# Side-chain swaps in a minibinder against Trichinella major sperm protein

The target is major sperm protein from *Trichinella*.

Target sequence: MKPWGMDGTFNVNLVCGILFARTVVVMAESEIPGAHDVLLQPGLRVSFNAPFTTRQQTMMRLHNKSEKPIMWVVKSNLGKKITINPCSGVLEPNSAVNIHLVLFPFNYSKGPEERLTIETAVILPLMEKKFDQDFLQICEILNRIPISIHYNF

Starting binder sequence: SEEREEAAKRILITRFRYLVLQQKKAGVPLREFLKQFAREKEYLSFLPEDIAREVARRIQEIADREELSDDELMERAERVLIEGMEEAQRRARQ

A model of the two together, with the target as the first chain:
Amino acid sequence: MKPWGMDGTFNVNLVCGILFARTVVVMAESEIPGAHDVLLQPGLRVSFNAPFTTRQQTMMRLHNKSEKPIMWVVKSNLGKKITINPCSGVLEPNSAVNIHLVLFPFNYSKGPEERLTIETAVILPLMEKKFDQDFLQICEILNRIPISIHYNF
Amino acid sequence: SEEREEAAKRILITRFRYLVLQQKKAGVPLREFLKQFAREKEYLSFLPEDIAREVARRIQEIADREELSDDELMERAERVLIEGMEEAQRRARQ
């Protein structure tokens, strides 16, 4: 198979066609895609301690317990009060990532429920292993993991 | 099985959407890509040749309809792909 044309130019449609057709065949012959296990440690609640006059750090650990690579993102309704690092990425099969949270000083007031949400999706074979929000939407979100924020006084 | 056939159709559409997104990011308009998709035989090489030819013909016809929006182009192209896959699946059960 020649991926370049007769005049030496790259034949993009020939290569794309081969990859598309092969991917369809390979996936039709493999196991039916299903729900993929992810695990968040230590749990579905993140706690911070009063007083809120200095920054505080904590960590979550996200495990990909499946045999397929996934992409993931952490979404937040806390605005600038918190940084999340990393906030998105890819997890190889059976791997994990530590997600660091930094809560900045703020004036506490009672308000709407604060939470984080982790969204995950399977990266299909021959897709680029890279986080991209548009690609996440194409892959259908498999898990939405709500995480509550708790303040200890 | 019915579950495998439904999964295969979902896979086809997911891969097609991925391809369209890649083309869009590379600056190729959907209408132009659909014409290329219909023209390059390798895209449909997973289908029996006669079914692939009919799918390509229908996608070319869709791409030639200048009044269709990108959303309409995409919806119709996906439907054609699904119907082609369903015909291939019916033929395989005989």
């Amino acid at each position: 198979m020649k991926p370049w044309g007769m005049d030496g130019t790259f034949n993009v449609n020939l290569v794309c066609g081969i990859l598309f057709a092969r991917t369809v065949v390979v996936m039709a012959e493999s196991e039916i895609p299903g729900a993929h296990d992810v695990l968040l440690q230590p749990g579905l609640r993140v706690s911070f301690n009063a007083p809120f006059t200095t920054r505080q750090q904590t960590m979550m650990r996200l495990h990909n317990k499946s045999e397929k690579p996934i992409m993931w993102v952490v979404k937040s309704n806390l605005g600038k009060k918190i940084t999340i690092n990393p906030c998105s990425g890819v997890l190889e099969p059976n791997s994990a990532v530590n997600i660091h949270l930094v809560l900045f000083p703020f004036n506490y007031s009672k308000g709407p429920e604060e939470r984080l949400t982790i969204e995950t999706a399977v990266i299909l074979p021959l897709m680029e292993k890279k986080f991209d929000q548009d690609f996440l939407q194409i892959c259908e979100i498999l898990n939405r993991i709500p995480i509550s924020i708790h303040y200890n006084f | 099985s019915e579950e495998r056939e439904e999964a295969a159709k979902r896979i086809l559409i997911t891969r097609f959407r991925y391809l369209v997104l890649q083309q869009k990011k590379a600056g190729v308009p959907l209408r132009e890509f659909l014409k290329q998709f219909a023209r390059e035989k390798e895209y449909l090489s997973f289908l029996p040749e006669d079914i692939a030819r009919e799918v390509a013909r229908r996608i070319q016809e869709i791409a030639d309809r200048e009044e269709l929006s990108d959303d309409e182009l995409m919806e119709r192209a996906e439907r054609v792909l699904i119907e082609g896959m369903e015909e291939a699946q019916r033929r395989a059960r005989q």

All structures and outcomes here are computed predictions, plausible but untested by experiment.

## 1. Phe16→Glu

Phe16, on the binder's first helix, rests against target Phe20. With glutamate in its place, the predicted effect is strongly negative. The mutant has no reliable placement on the target, probably because a carboxylate is costly to strip of water and makes a poor partner for an aromatic face.

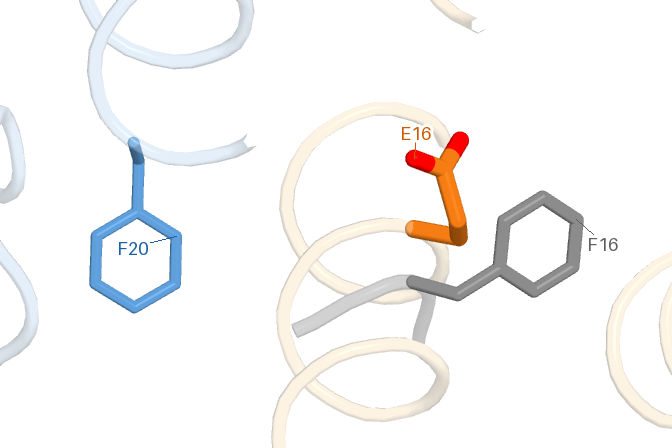
Phe16→Glu beside target Phe20, with the old side chain gray, the new one orange and target residues blue. These views use one predicted model apiece and draw its polar contacts as dashes; some don't hold up in repeat predictions, and the text doesn't count them.

## 2. Arg15→Lys

Binder Arg15 lies against target Phe20, Thr23 and Leu124 and hydrogen-bonds to the backbone of Pro125. Lysine keeps the charge on a smaller end group. The swap is expected to hurt, and the binding geometry becomes uncertain. Lysine's more concentrated charge may be harder to accommodate among these largely nonpolar neighbours.

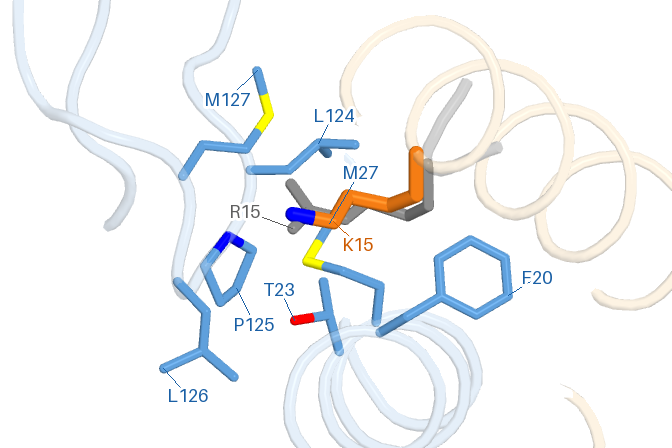
Arg15→Lys among target residues including Phe20, Thr23, Leu124 and Pro125.

## 3. Phe16→Tyr/Leu21→Phe

This mutant adds a hydroxyl to the ring that meets target Phe20 and enlarges binder Leu21, which touches target Asp134, Phe135 and Ile138. The modelled interface deteriorates, leaving no dependable contacts to examine. Either larger side chain could crowd its site, but their effects cannot be separated.

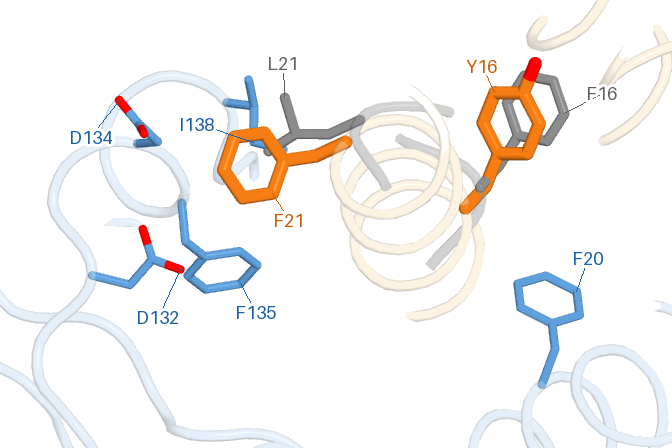
Phe16→Tyr/Leu21→Phe with target Phe20, Asp132, Asp134, Phe135 and Ile138.

## 4. Lys25→Leu

Binder Lys25 forms salt bridges with target Asp132 and Asp134, and leucine removes its charge. The predicted effect is positive, and this mutant replaces the starting sequence as the working design.

Leu25 only grazes Asp134. Elsewhere, binder Arg17 gains contact with target Glu140, and binder Tyr18 forms a hydrogen bond to target Asp132. The salt bridges seem dispensable, as ion pairs competing with water often are, and the benefit may come from these nearby adjustments.

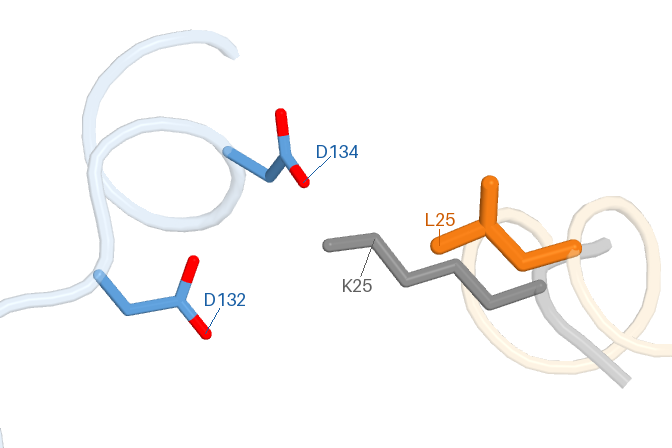
Lys25→Leu beside target Asp132 and Asp134.

## 5. Phe46→Ile

From a binder loop, Phe46 covers Phe20, Ala21 and Val24 on a target helix. The isoleucine mutant is expected to be a much weaker binder. It finds no convincing docked position, which suggests that a shorter, branched side chain cannot cover the patch as a flat ring does.

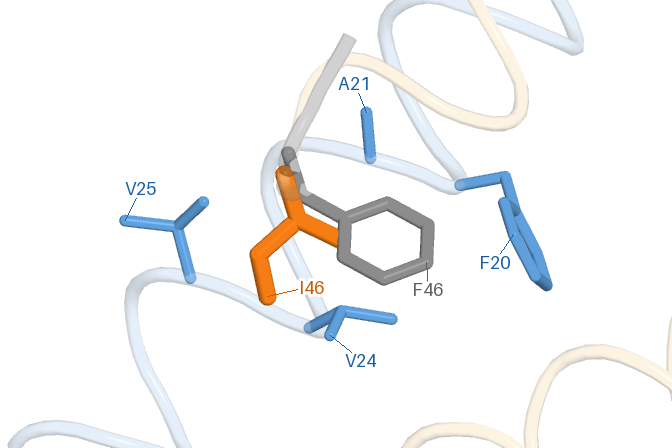
Phe46→Ile laid onto the earlier design's pose, with target Phe20, Ala21, Val24 and Val25.

## 6. Glu42→Ile

Binder loop residue Glu42 lies along target Leu14, Gly17 and Ile18. When isoleucine faces this nonpolar stretch, the modelled interface deteriorates sharply, and the arrangement of the chains is unresolved. The contacts alone do not explain this. Possibly glutamate lays its methylene groups on the target with its charge in water, a fit that a β-branched residue cannot copy.

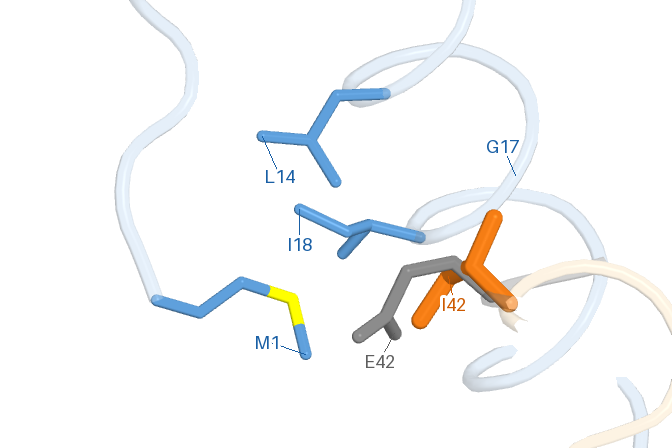
Glu42→Ile near target Met1, Leu14, Gly17 and Ile18.

## 7. Ile11→Tyr

Binder Ile11 makes hydrophobic contact with target Met27 and Ile32. Swapping it for tyrosine is expected to hurt.

Tyr11 keeps Met27 and reaches target Pro33, Leu124 and Ile141, but the binder shifts. Its Glu3 and Arg4 meet target Ile32 and Val26, respectively, with Glu3 close to the like charge of target Glu29. Binder Ala8 leaves target Ala28, binder Arg15 leaves target Thr23, and binder Tyr18 loses its hydrogen bond to target Asp132. The bulky ring apparently gains its contacts by displacing the helix.

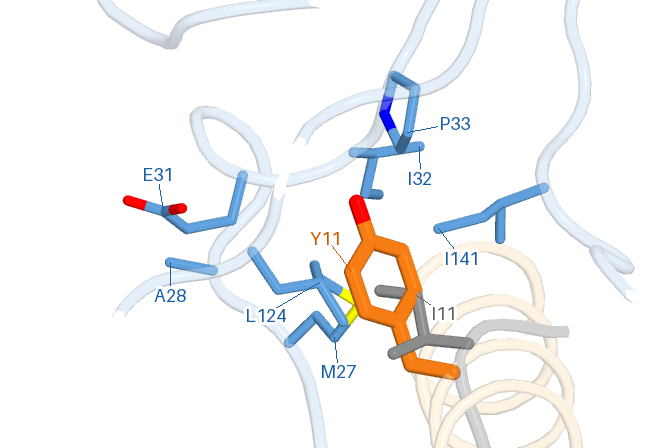
Ile11→Tyr among target residues including Met27, Ile32, Pro33, Leu124 and Ile141.

## 8. Tyr43→Ala/Ser45→Val

Binder Tyr43 spans target Asn13, Cys16, Gly17 and Phe20 and hydrogen-bonds to Asn13, while binder Ser45 just brushes target Ala21. The predicted effect of swapping both is strongly negative, and no trustworthy complex emerges. Losing the tyrosine's ring and hydroxyl is a plausible cause, although the valine may also contribute.

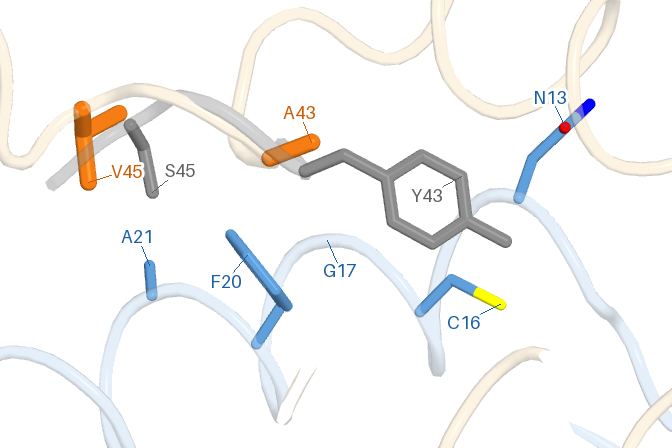
Tyr43→Ala/Ser45→Val with target Asn13, Cys16, Gly17, Phe20 and Ala21.

## 9. Arg10→Met/Phe16→Leu

Binder Arg10 touches target Glu140 and Ile141, and binder Phe16 meets target Phe20. With methionine and leucine in their places, a much weaker binder is expected, and its orientation is uncertain. The cost could lie in removing a positive charge near Glu140, in breaking up an aromatic pair, or in both.

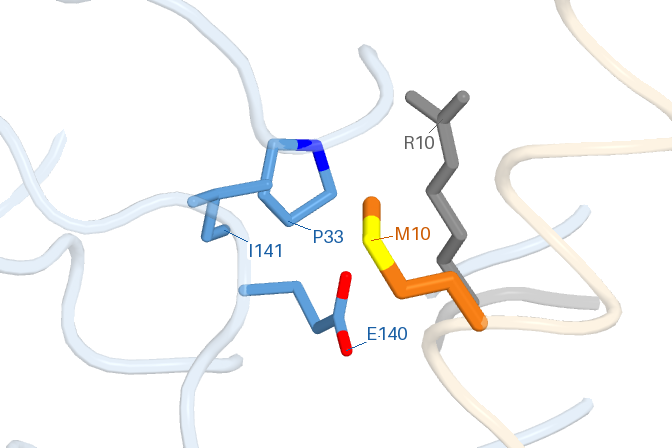
Arg10→Met near target Pro33, Glu140 and Ile141.

## 10. Phe46→Leu

Leucine, which branches farther from the backbone than isoleucine, now replaces the ring over target Phe20, Ala21 and Val24. The modelled interface deteriorates severely, with no well-defined binding mode. Since both aliphatic replacements fare badly, this patch seems to need the breadth of an aromatic ring.

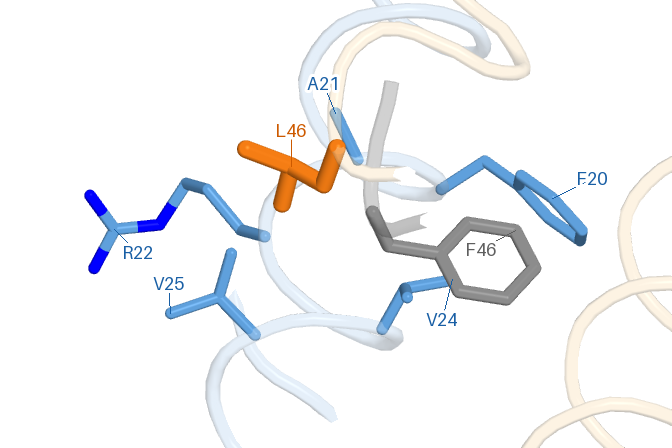
Phe46→Leu beside target Phe20, Ala21, Arg22, Val24 and Val25.

## 11. Ile11→Phe/Gln36→Leu

Binder Ile11 sits against target Met27 and Ile32, while Gln36, on the binder's second helix, touches and hydrogen-bonds to target Asn13. Together the swaps are expected to hurt badly. The mutant cannot be placed with confidence. A ring at position 11 may crowd the site, as tyrosine seems to, and leucine's side chain cannot hydrogen-bond, but neither swap is tested alone.

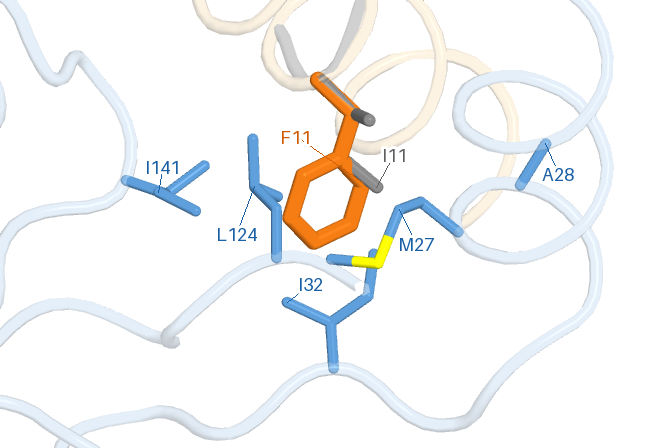
Ile11→Phe among target Met27, Ala28, Ile32, Leu124 and Ile141.

## 12. Thr14→Trp/Glu42→Gln

Binder Thr14 nestles against target Phe135 and Cys139 and hydrogen-bonds to the backbone of Glu140. Binder Glu42 borders target Leu14, Gly17 and Ile18. For this pair of swaps, the predicted effect is strongly negative, and the bound structure is left in doubt. Tryptophan may be too large for threonine's niche, though the lost charge at position 42 could matter too.

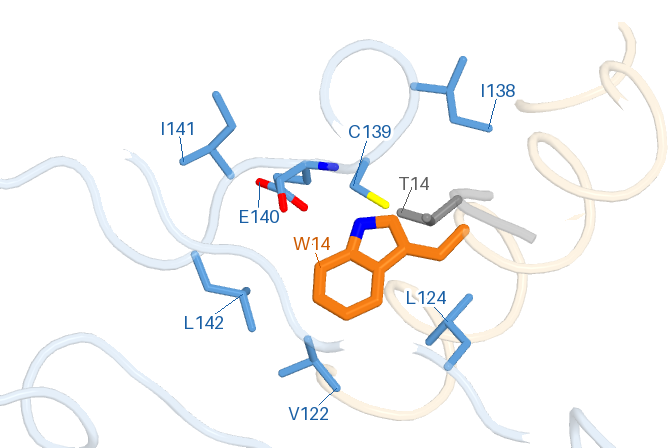
Thr14→Trp among target residues including Leu124, Cys139, Glu140 and Ile141.

## 13. Arg15→Ala

In the working design, Arg15 contacts target Phe20, Thr23 and Leu124. Alanine trims it to a methyl group. The modelled interface improves greatly, and the swap is carried forward alongside Leu25.

Of those partners, Ala15 retains only Phe20. Binder Ile11 and Thr14 now reach target Ile141, and binder Arg17 hydrogen-bonds to the backbone of target Ile138, although binder Tyr18 loses its bond to target Asp132. Removing a long, charged side chain from nonpolar surroundings probably lets the helix settle better, a relief that lysine would not offer.

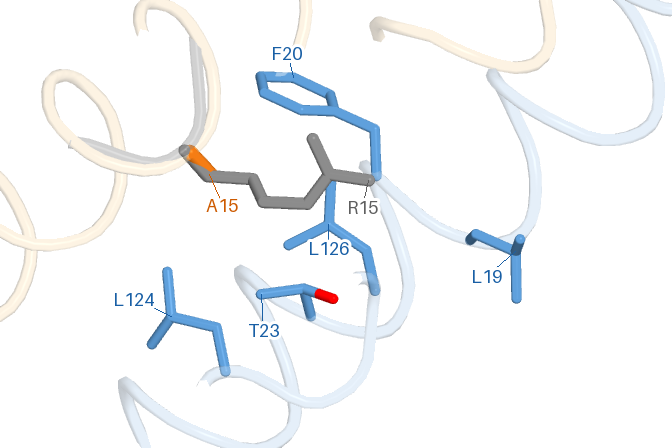
Arg15→Ala with target Leu19, Phe20, Thr23, Leu124 and Leu126.

## 14. Arg10→Lys

Binder Arg10 now leans on target Glu140, and lysine preserves its charge. The predicted effect is essentially neutral, so the working design keeps arginine. Lys10 makes the same contact, suggesting that either long, basic side chain suits this acidic neighbour.

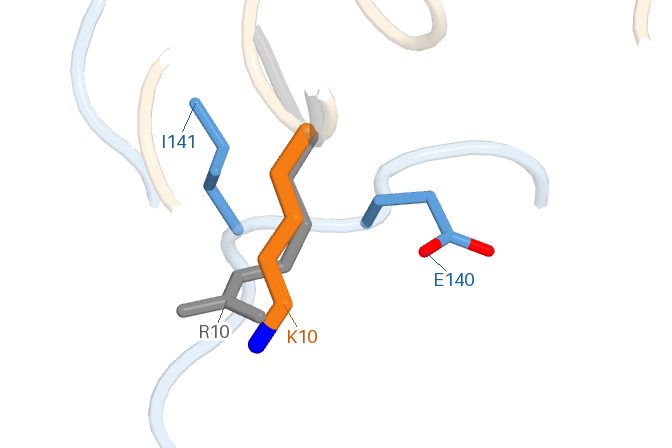
Arg10→Lys beside target Glu140 and Ile141.

## 15. Thr14→Ser/Leu25→Lys

Binder Thr14 touches target Leu124, Phe135, Cys139 and Ile141 and hydrogen-bonds to the Glu140 backbone, while binder Leu25 has no consistent partner. Removing threonine's methyl group and restoring the original lysine is expected to help, and both swaps enter the working design.

Ser14 gives up Leu124 but keeps the other contacts and the hydrogen bond, and Lys25 forms a salt bridge with target Asp134. Binder Ile13 gains contact with target Glu140, while binder Gln36 loses its hydrogen bond to target Asn13. An easier fit for serine, an ion pair that is more useful with Ala15 present, or both could account for the gain.

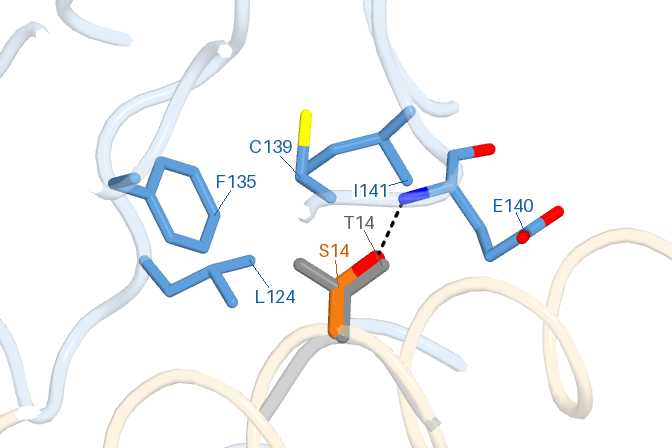
Thr14→Ser among target Leu124, Phe135, Cys139, Glu140 and Ile141.

## 16. Lys25→Tyr/Glu40→Met

Binder Lys25 pairs with target Asp134, and binder loop residue Glu40 touches target Asn13 and Leu14. After both swaps, the modelled interface is about as good as before, and the working design stands. Tyr25 hydrogen-bonds to Asp134, Met40 adds target Phe10 to the existing contacts, and binder Ala8 meets target Ala28. Both positions may be tolerant, or opposing effects may cancel.

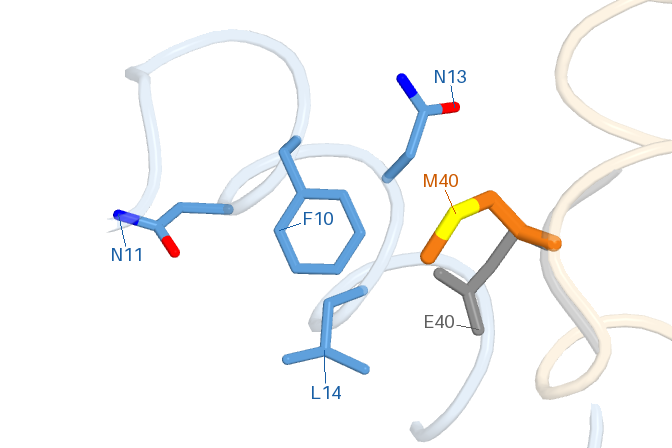
Glu40→Met near target Phe10, Asn11, Asn13 and Leu14.

## The resulting design and the target's preferences

The best design is mutant 15, which differs from the start by Thr14→Ser/Arg15→Ala and is expected to be a much stronger binder.

Final sequence: SEEREEAAKRILISAFRYLVLQQKKAGVPLREFLKQFAREKEYLSFLPEDIAREVARRIQEIADREELSDDELMERAERVLIEGMEEAQRRARQ

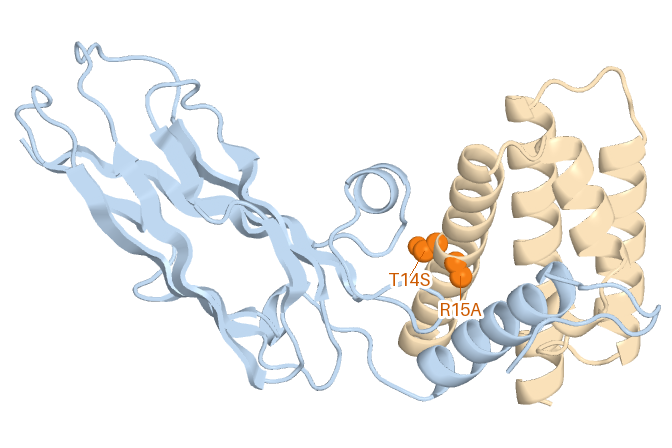
The whole final complex, with the target pale blue, the binder pale orange and the side chains that differ from the start as orange spheres.

The predictions favor a hydrophobic, largely aromatic enclosure for target Phe20, built from binder Leu12, Ala15, Phe16, Leu19, Phe37, Tyr43 and Phe46. The case for a ring is clearest at position 46. Phe16 and Tyr43 also appear worth keeping, though much of that evidence comes from paired swaps.

Along the binder's first helix, they favor alanine at 15, isoleucine at 11, and a small hydroxyl-bearing residue at 14, beside the backbone of target Glu140. Arginine or lysine serves at 10, while binder Arg17 forms a salt bridge with Glu140 and binder Tyr18 covers target Leu126, Met127 and Phe135. Binder position 25 appears more permissive, with a preference that may depend on context.

The predictions argue against a long basic side chain at binder position 15, glutamate at 16, aliphatic replacements at 46, and bulky rings at 11 and possibly 14. They also favor keeping binder Glu42, which outperforms isoleucine even against a nonpolar stretch of the target.